The target is a DUF2624 family protein from Bacillaceae.

Target sequence: MNAIMQQLINQKVNSLTPQDLLDLASQHQIQLNQQQAEKVVSIIKSEKIDVANQDQIHHVLNRLQNEIDEHVSNVINQLLQQFSHYLS

Starting minibinder: SEEERREVEEFLRKAKKYLIREAEKEMNPESQAIFLAYMLMIDAIDEFFEKAEGVSLEEFFKLLDDFLGRVIFYLILLPFAKKYEREKRNN

A model of the two together, with the target as the first chain:
Amino acid sequence: MNAIMQQLINQKVNSLTPQDLLDLASQHQIQLNQQQAEKVVSIIKSEKIDVANQDQIHHVLNRLQNEIDEHVSNVINQLLQQFSHYLS
Amino acid sequence: SEEERREVEEFLRKAKKYLIREAEKEMNPESQAIFLAYMLMIDAIDEFFEKAEGVSLEEFFKLLDDFLGRVIFYLILLPFAKKYEREKRNN
């Protein structure tokens, strides 16, 4: 892992807020639930993330996949609909 | 520094090649959401290089910061895409 990229990614992911996620979703015309955004950030910030720590990253990704069930289909369906040109 | 800029650019070129290989593995009807997540990351890299052409070091790292926020959003979507496709396939 490039050291400068590791530092920059770590800084960005560890400073992420629920509003950041809501803003990004809005920019992609996705209706993200406030409670989902708060839970995602809660999981991400449950540990101080170091992207060079592969076990930590796998753990966090597994938590995201398993612990956030509400509205995931709606988010993914909106994403698929919005960006269908990549699928053709 | 200019050396750090060059290191970032080289990292992103390698990351793009990696993401293309991952996207190719997911080019099928049963992985559409996963494929899309990878394609969005690839597009973000291409857009970053287009915007960063000829800019100052200060502007380069400002653009990089914005780019990282966007890509982290897509990386968060990736486990959701995997869950979505797994449930569609297994249920």

Nothing here was measured: every structure and every effect on binding is a computed prediction.

Is this binder improved by mutating proline 79 to arginine and glutamate 87 to aspartate?

Prediction: It appears so, and this candidate becomes the working design. In the binder's third helix, Pro79 rests against the target's Leu61, Leu64 and Gln65. Arginine gives up Leu64 but hydrogen-bonds to Asn62 and Gln65. Binder Glu87 had no lasting contact, and its replacement sits near the like-charged target Asp69, hardly an obvious benefit. Neither mutation can be credited alone.

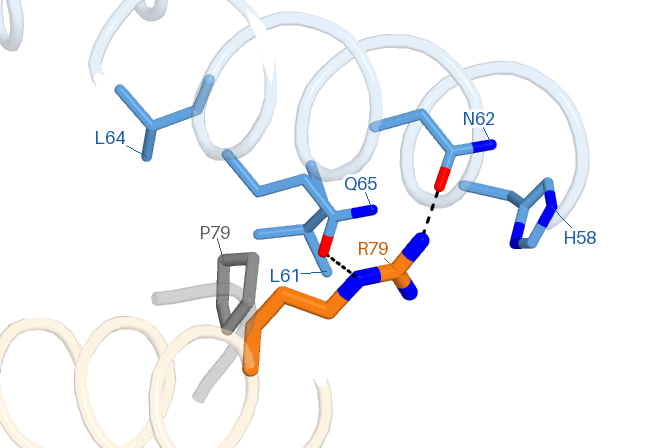
Proline 79 to arginine, with the old side chain gray, the new one orange, and target residues including Leu61, Asn62 and Gln65 blue. Throughout, dashed lines are the polar contacts of just the one model drawn; some don't hold up in repeat predictions, and the text doesn't count them.

What would you expect alanine 37 to leucine to do to the strength of binding, if anything?

Prediction: Probably strengthen it, so Leu37 is carried forward. Alanine, in the binder's second helix, makes no consistent contact. Leucine reaches the target's Leu79, and nearby binder Leu40 gains contact with target Tyr86. The longer side chain likely buries more nonpolar surface.

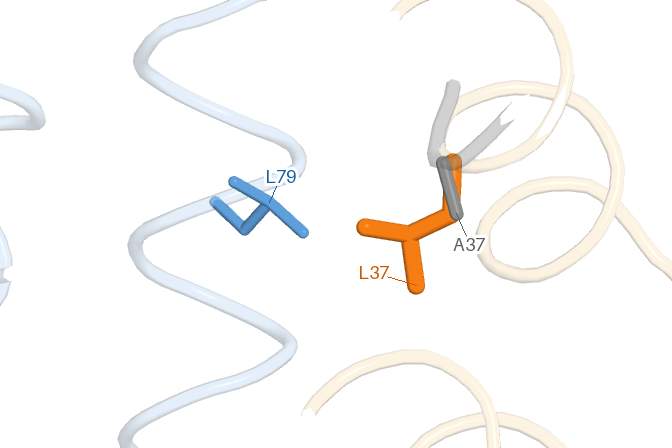
Alanine 37 to leucine, beside target Leu79.

What is the expected binding outcome of leucine 77 to tyrosine?

Prediction: Probably diminished binding, and the working design keeps leucine. In the third helix, Leu77 only grazes the target's Ile30, Val75, Ile76 and Leu79. Tyrosine presses against Ile30 and Val75 and hydrogen-bonds to His71, but binder Leu40 loses target Tyr86. The ring may be too bulky here, despite its new contacts.

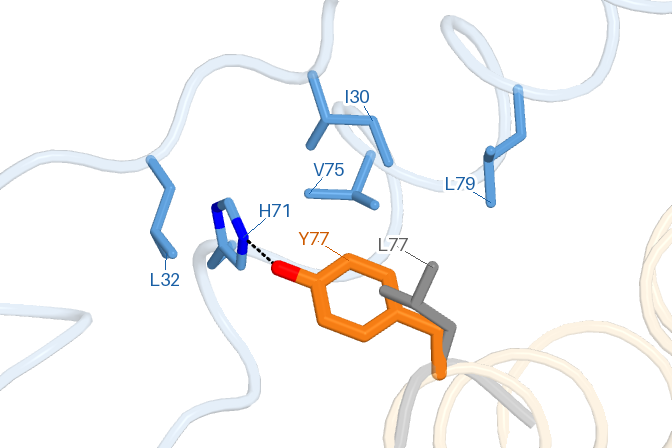
Leucine 77 to tyrosine, near target Ile30, His71 and Val75.

If we mutate glutamate 7 to serine and leucine 40 to serine, do we lose predicted affinity?

Prediction: Yes, affinity falls, and both are dropped. Ser7, in the first helix, keeps glutamate's backbone hydrogen bond to target Asn2 and adds to it. Ser40, however, cannot reach the target's Phe83 and Tyr86 as leucine did. Losing that hydrophobic cover is the likelier cause, though the mutations are not tested separately.

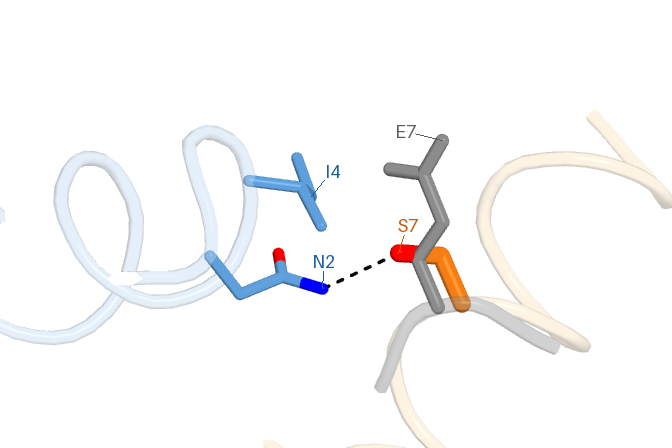
Glutamate 7 to serine, near target Asn2 and Ile4.

Does the variant with leucine 36 to aspartate and leucine 37 to arginine hold on to the target more tightly?

Prediction: Seemingly not; its grip loosens drastically, and it is discarded. Binder Leu36 lay among the target's Leu79, Leu80, Phe83 and Tyr86, with binder Leu37 also against Leu79. The candidate cannot be placed reliably on the target, so its contacts are unknown. Burying charges against this oily surface is probably too costly.

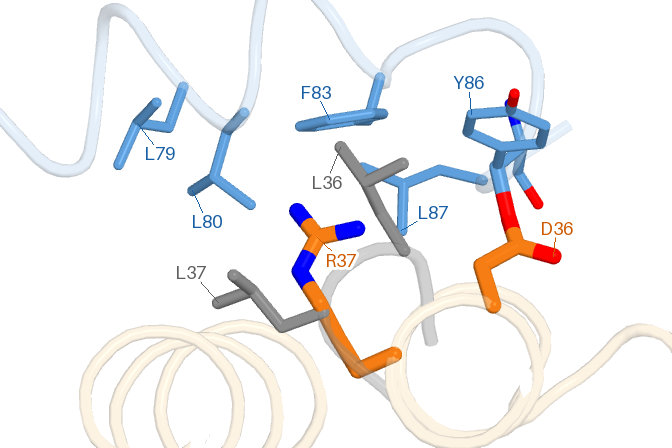
Leucine 36 to aspartate and leucine 37 to arginine, with target Leu79, Leu80, Phe83 and Tyr86.

Is this binder improved by arginine 79 to proline?

Prediction: It appears not; little changes, and Arg79 stays in the working design. Proline forfeits the hydrogen bonds to target Asn62 and Gln65 but recovers Leu64, while binder Tyr84 settles against target Asn77 and Leu80. Polar and nonpolar contacts seem to trade evenly, which casts doubt on arginine as the source of the first gain.

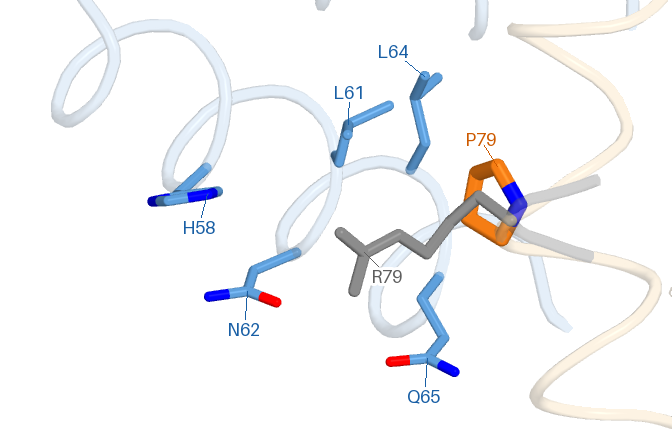
Arginine 79 to proline, near target Leu61, Asn62, Leu64 and Gln65.

How would you expect phenylalanine 73 to tyrosine, with phenylalanine 80 to leucine, to affect binding?

Prediction: Probably weaken it greatly, so neither is kept. Both sit in the third helix. Tyr73 retains the old contacts with the target's Leu24, Ala25 and His28. Binder Phe80 filled a hydrophobic pocket of target Leu64, Ile68, Val72 and Ile76; leucine loses Leu64 and Ile76 and picks up Gln65. An underfilled pocket is plausible, but the added hydroxyl may also cost something.

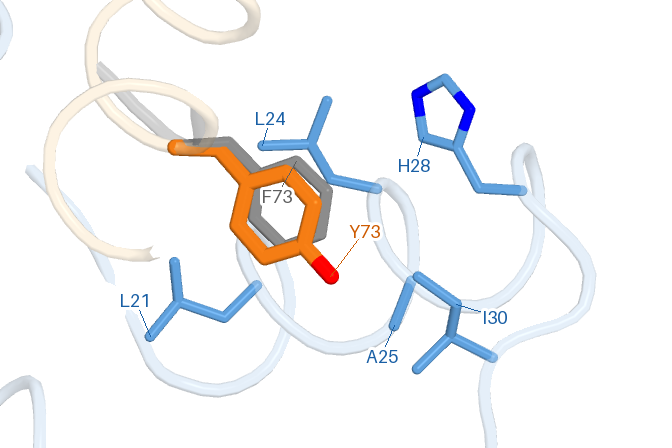
Phenylalanine 73 to tyrosine, near target Leu24, Ala25 and His28.

What is the expected binding outcome of leucine 36 to isoleucine?

Prediction: Probably improved binding, and Ile36 joins the working design. It keeps leucine's contacts with the target's Leu79, Leu80, Phe83 and Tyr86 and extends to Leu87, while binder Phe35 now meets Tyr86. The two side chains are equally large and nonpolar, so the different branching presumably fits this patch better.

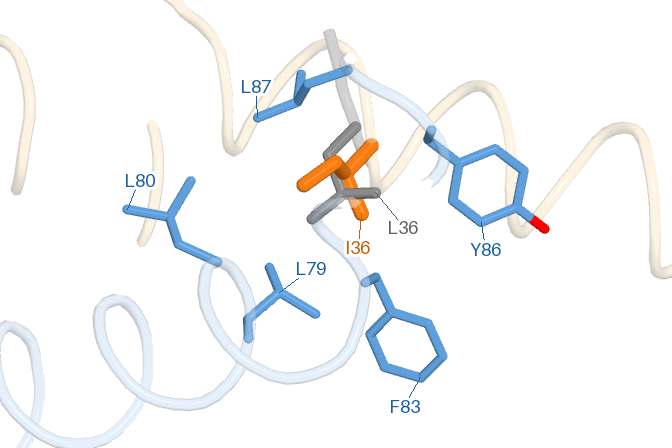
Leucine 36 to isoleucine, among target Leu79, Leu80, Phe83, Tyr86 and Leu87.

If we mutate glutamate 4 to tyrosine and arginine 79 to proline, do we lose predicted affinity?

Prediction: No, we gain it, and both are carried forward. In the first helix, Tyr4 touches target Ile4 just as glutamate did. Pro79 again exchanges hydrogen bonding for contact with target Leu64, and binder Lys83 loses its salt bridge to target Asp69. Proline alone was neutral in an earlier design, which tentatively points to position 4, perhaps because a negative charge leaves a hydrophobic neighbour.

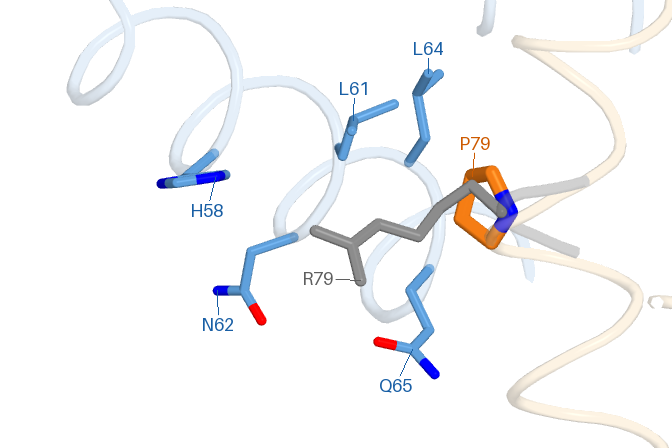
Arginine 79 to proline, beside target Leu61, Leu64 and Gln65.

Does the variant with alanine 33 to leucine and phenylalanine 80 to histidine hold on more tightly?

Prediction: Seemingly not; its grip loosens sharply, and it is set aside. In the second helix, Leu33 adds target Ile76 to alanine's contact with target Leu80. Binder His80 loses target Leu64, and binder Ile36 and Tyr84 shed contacts too. A smaller, polar ring probably suits the pocket poorly, although crowding by Leu33 could contribute.

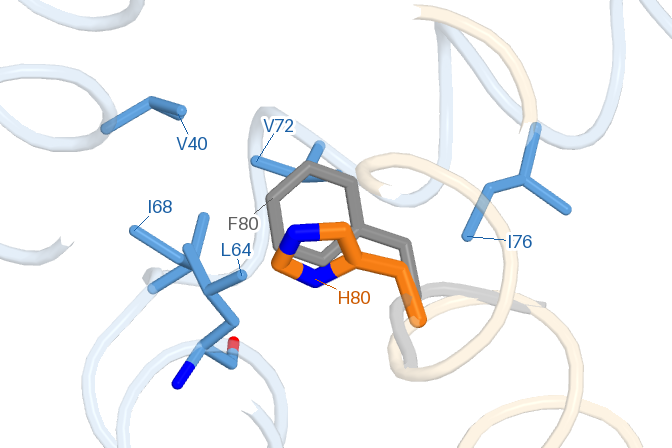
Phenylalanine 80 to histidine, near target Leu64, Ile68, Val72 and Ile76.

Is this binder improved by glycine 69 to glutamate with isoleucine 72 to tyrosine?

Prediction: It appears not; binding worsens markedly, and we keep neither. In the third helix, Gly69 skims the target's Lys12 and Leu24, whereas glutamate leans on Leu24. Binder Ile72 touched target Lys12 and Val13; tyrosine shifts to Val13 and Leu16. Binder Asp65 and Leu68 also stop nestling against Lys12, suggesting that the added bulk disturbs a close fit.

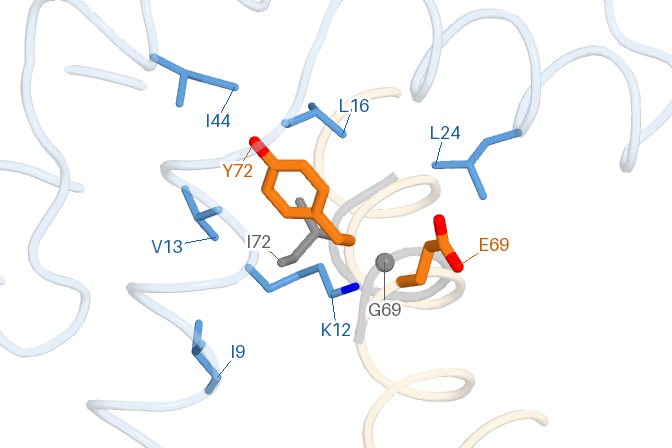
Glycine 69 to glutamate and isoleucine 72 to tyrosine, near target Lys12, Val13, Leu16 and Leu24.

What would you expect phenylalanine 35 to alanine, with lysine 83 to methionine, to do to binding?

Prediction: Probably weaken it, leaving the working design as it is. Met83, in the third helix, keeps lysine's contact with target Gln65 and adds Val72. Ala35 loses phenylalanine's contact with target Tyr86 and only brushes Leu87, and binder Ile36 loses Tyr86 as well. Uncovering that ring may explain the decline, though methionine is not cleared.

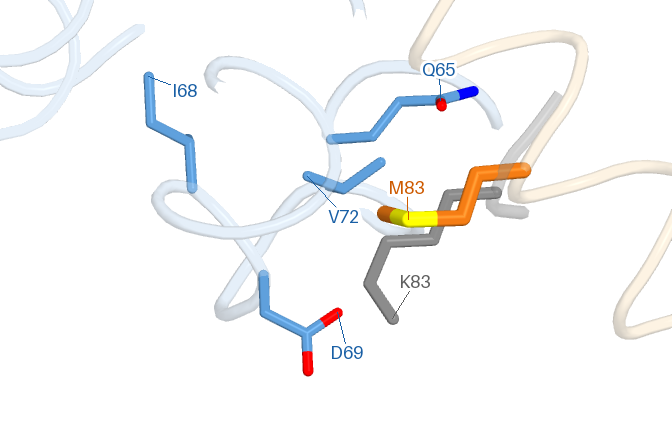
Lysine 83 to methionine, near target Gln65 and Val72.

What is the expected binding outcome of tyrosine 4 to arginine with arginine 86 to tyrosine?

Prediction: Probably unchanged binding, and neither is adopted. Binder Arg4 lies against target Ile4 as tyrosine did. Late in the third helix, Arg86 only skirts target Gln65 and Asn66, and its replacement finds no regular partner. Unless the effects cancel, position 4 does not need an aromatic ring.

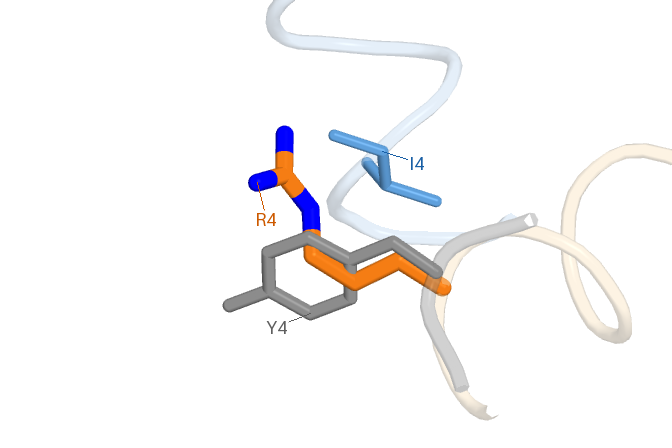
Tyrosine 4 to arginine, beside target Ile4.

If we mutate arginine 86 to methionine, do we lose predicted affinity?

Prediction: No, affinity is kept, but without a gain Arg86 stays. Methionine merely brushes target Gln65, where arginine brushed Gln65 and Asn66. This position seems too peripheral for its charge to matter.

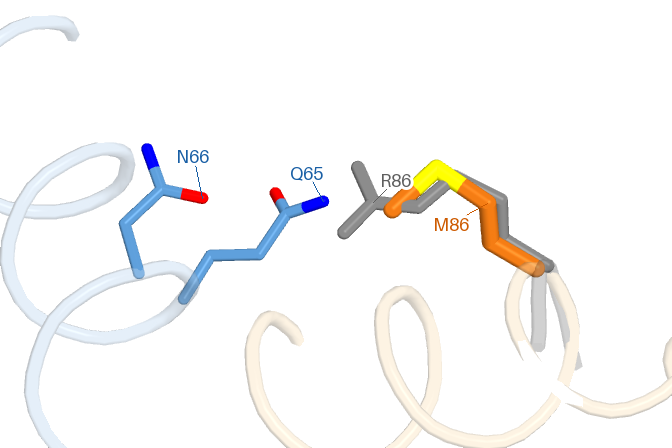
Arginine 86 to methionine, near target Gln65 and Asn66.

Does the tyrosine 74 to lysine variant hold on more tightly?

Prediction: Seemingly not; its grip is far looser, so Tyr74 remains. This third-helix tyrosine both lies against target His28 and hydrogen-bonds to it. Lysine supplies only the hydrogen bond, and farther away binder Glu7 loses its bond to target Asn2. The ring's broad surface apparently matters in a way a flexible, charged chain cannot match.

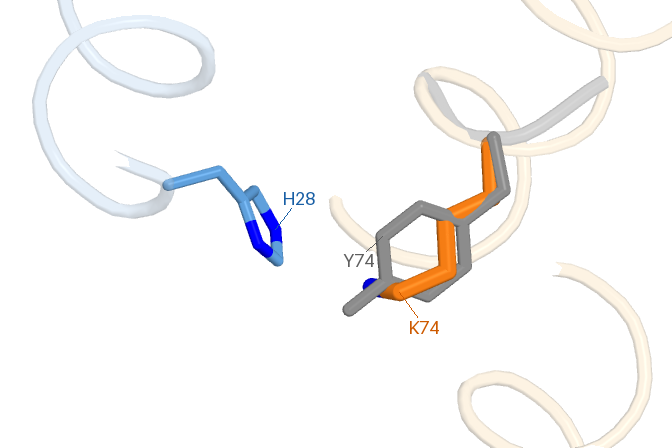
Tyrosine 74 to lysine, beside target His28.

Is this binder improved by phenylalanine 73 to tyrosine alone?

Prediction: It appears not; binding worsens, and Phe73 is retained. Either ring contacts the target's Leu24, Ala25 and His28, though binder Leu68 now loses target Lys12. The contacts explain little; perhaps the hydroxyl is buried without a partner. The steeper fall when this mutation accompanied phenylalanine 80 to leucine, in an earlier design, suggests that both hurt.

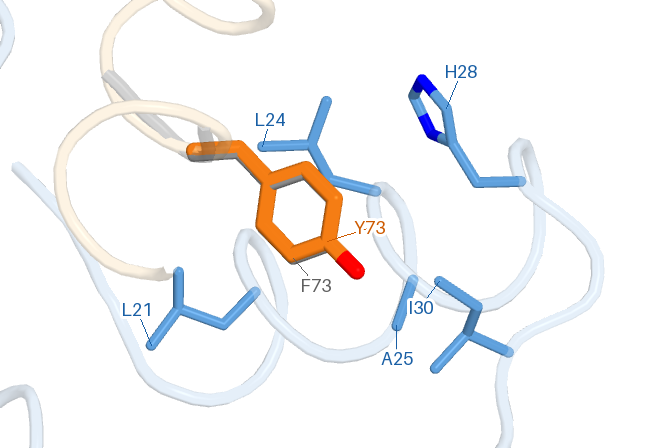
Phenylalanine 73 to tyrosine, among target Leu21, Leu24, Ala25, His28 and Ile30.

How would you expect alanine 33 to lysine, with glycine 69 to glutamine, to affect binding?

Prediction: Probably weaken it severely, and both are rejected. Binder Lys33 leaves target Leu80 for Ile76 and a hydrogen bond to Asn77. Binder Gln69 meets target Leu24 and hydrogen-bonds to Lys12. Meanwhile, binder Ile36 and Leu37 lose target Leu79, and Leu40 loses Tyr86. The new polar contacts seem to come at the expense of hydrophobic ones.

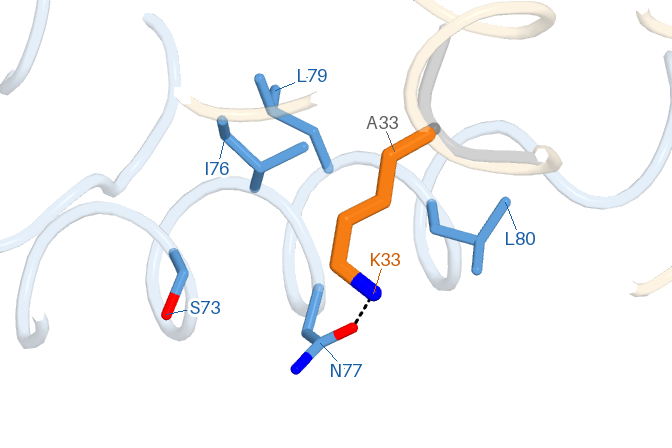
Alanine 33 to lysine, near target Ile76, Asn77 and Leu80.

The best design overall is the working design reached with the ninth candidate. It differs from the start at Tyr4, Ile36, Leu37 and Asp87, and is predicted to bind far better, with a confidently modelled interface.

Final sequence: SEEYRREVEEFLRKAKKYLIREAEKEMNPESQAIFILYMLMIDAIDEFFEKAEGVSLEEFFKLLDDFLGRVIFYLILLPFAKKYERDKRNN

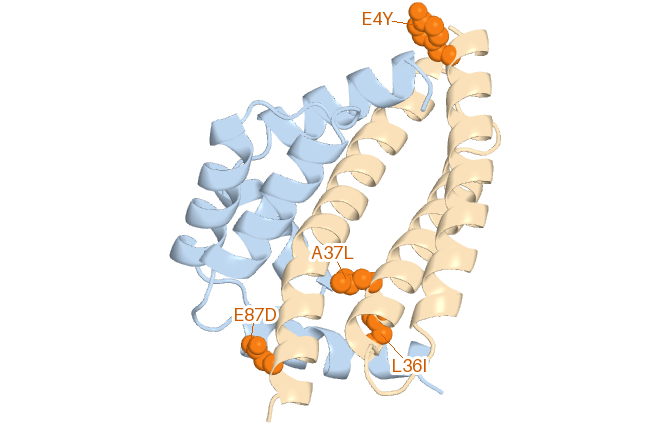
The final complex, with the target pale blue, the binder pale orange and side chains that differ from the start as orange spheres.

What, then, does this target want? The predictions favor closely fitted hydrophobic side chains. On the binder's second helix, that means isoleucine at 36, leucine at 37 and probably Phe35 and Leu40, covering the target's patch from Leu79 to Leu87. On the third, they favor Phe73 against target Leu24 and Ala25, Tyr74 against His28, leucine over tyrosine at 77, and probably Ile72 against Val13 and Phe80 in the pocket around Leu64 and Ile76.

Binder positions 79 and 86, and probably 4, allow more freedom. The predictions argue against charges at 36 and 37 and against enlarging Ala33 or Gly69, although those changes were only tried in pairs. Above all, they discourage giving up a snug nonpolar fit for an extra hydrogen bond.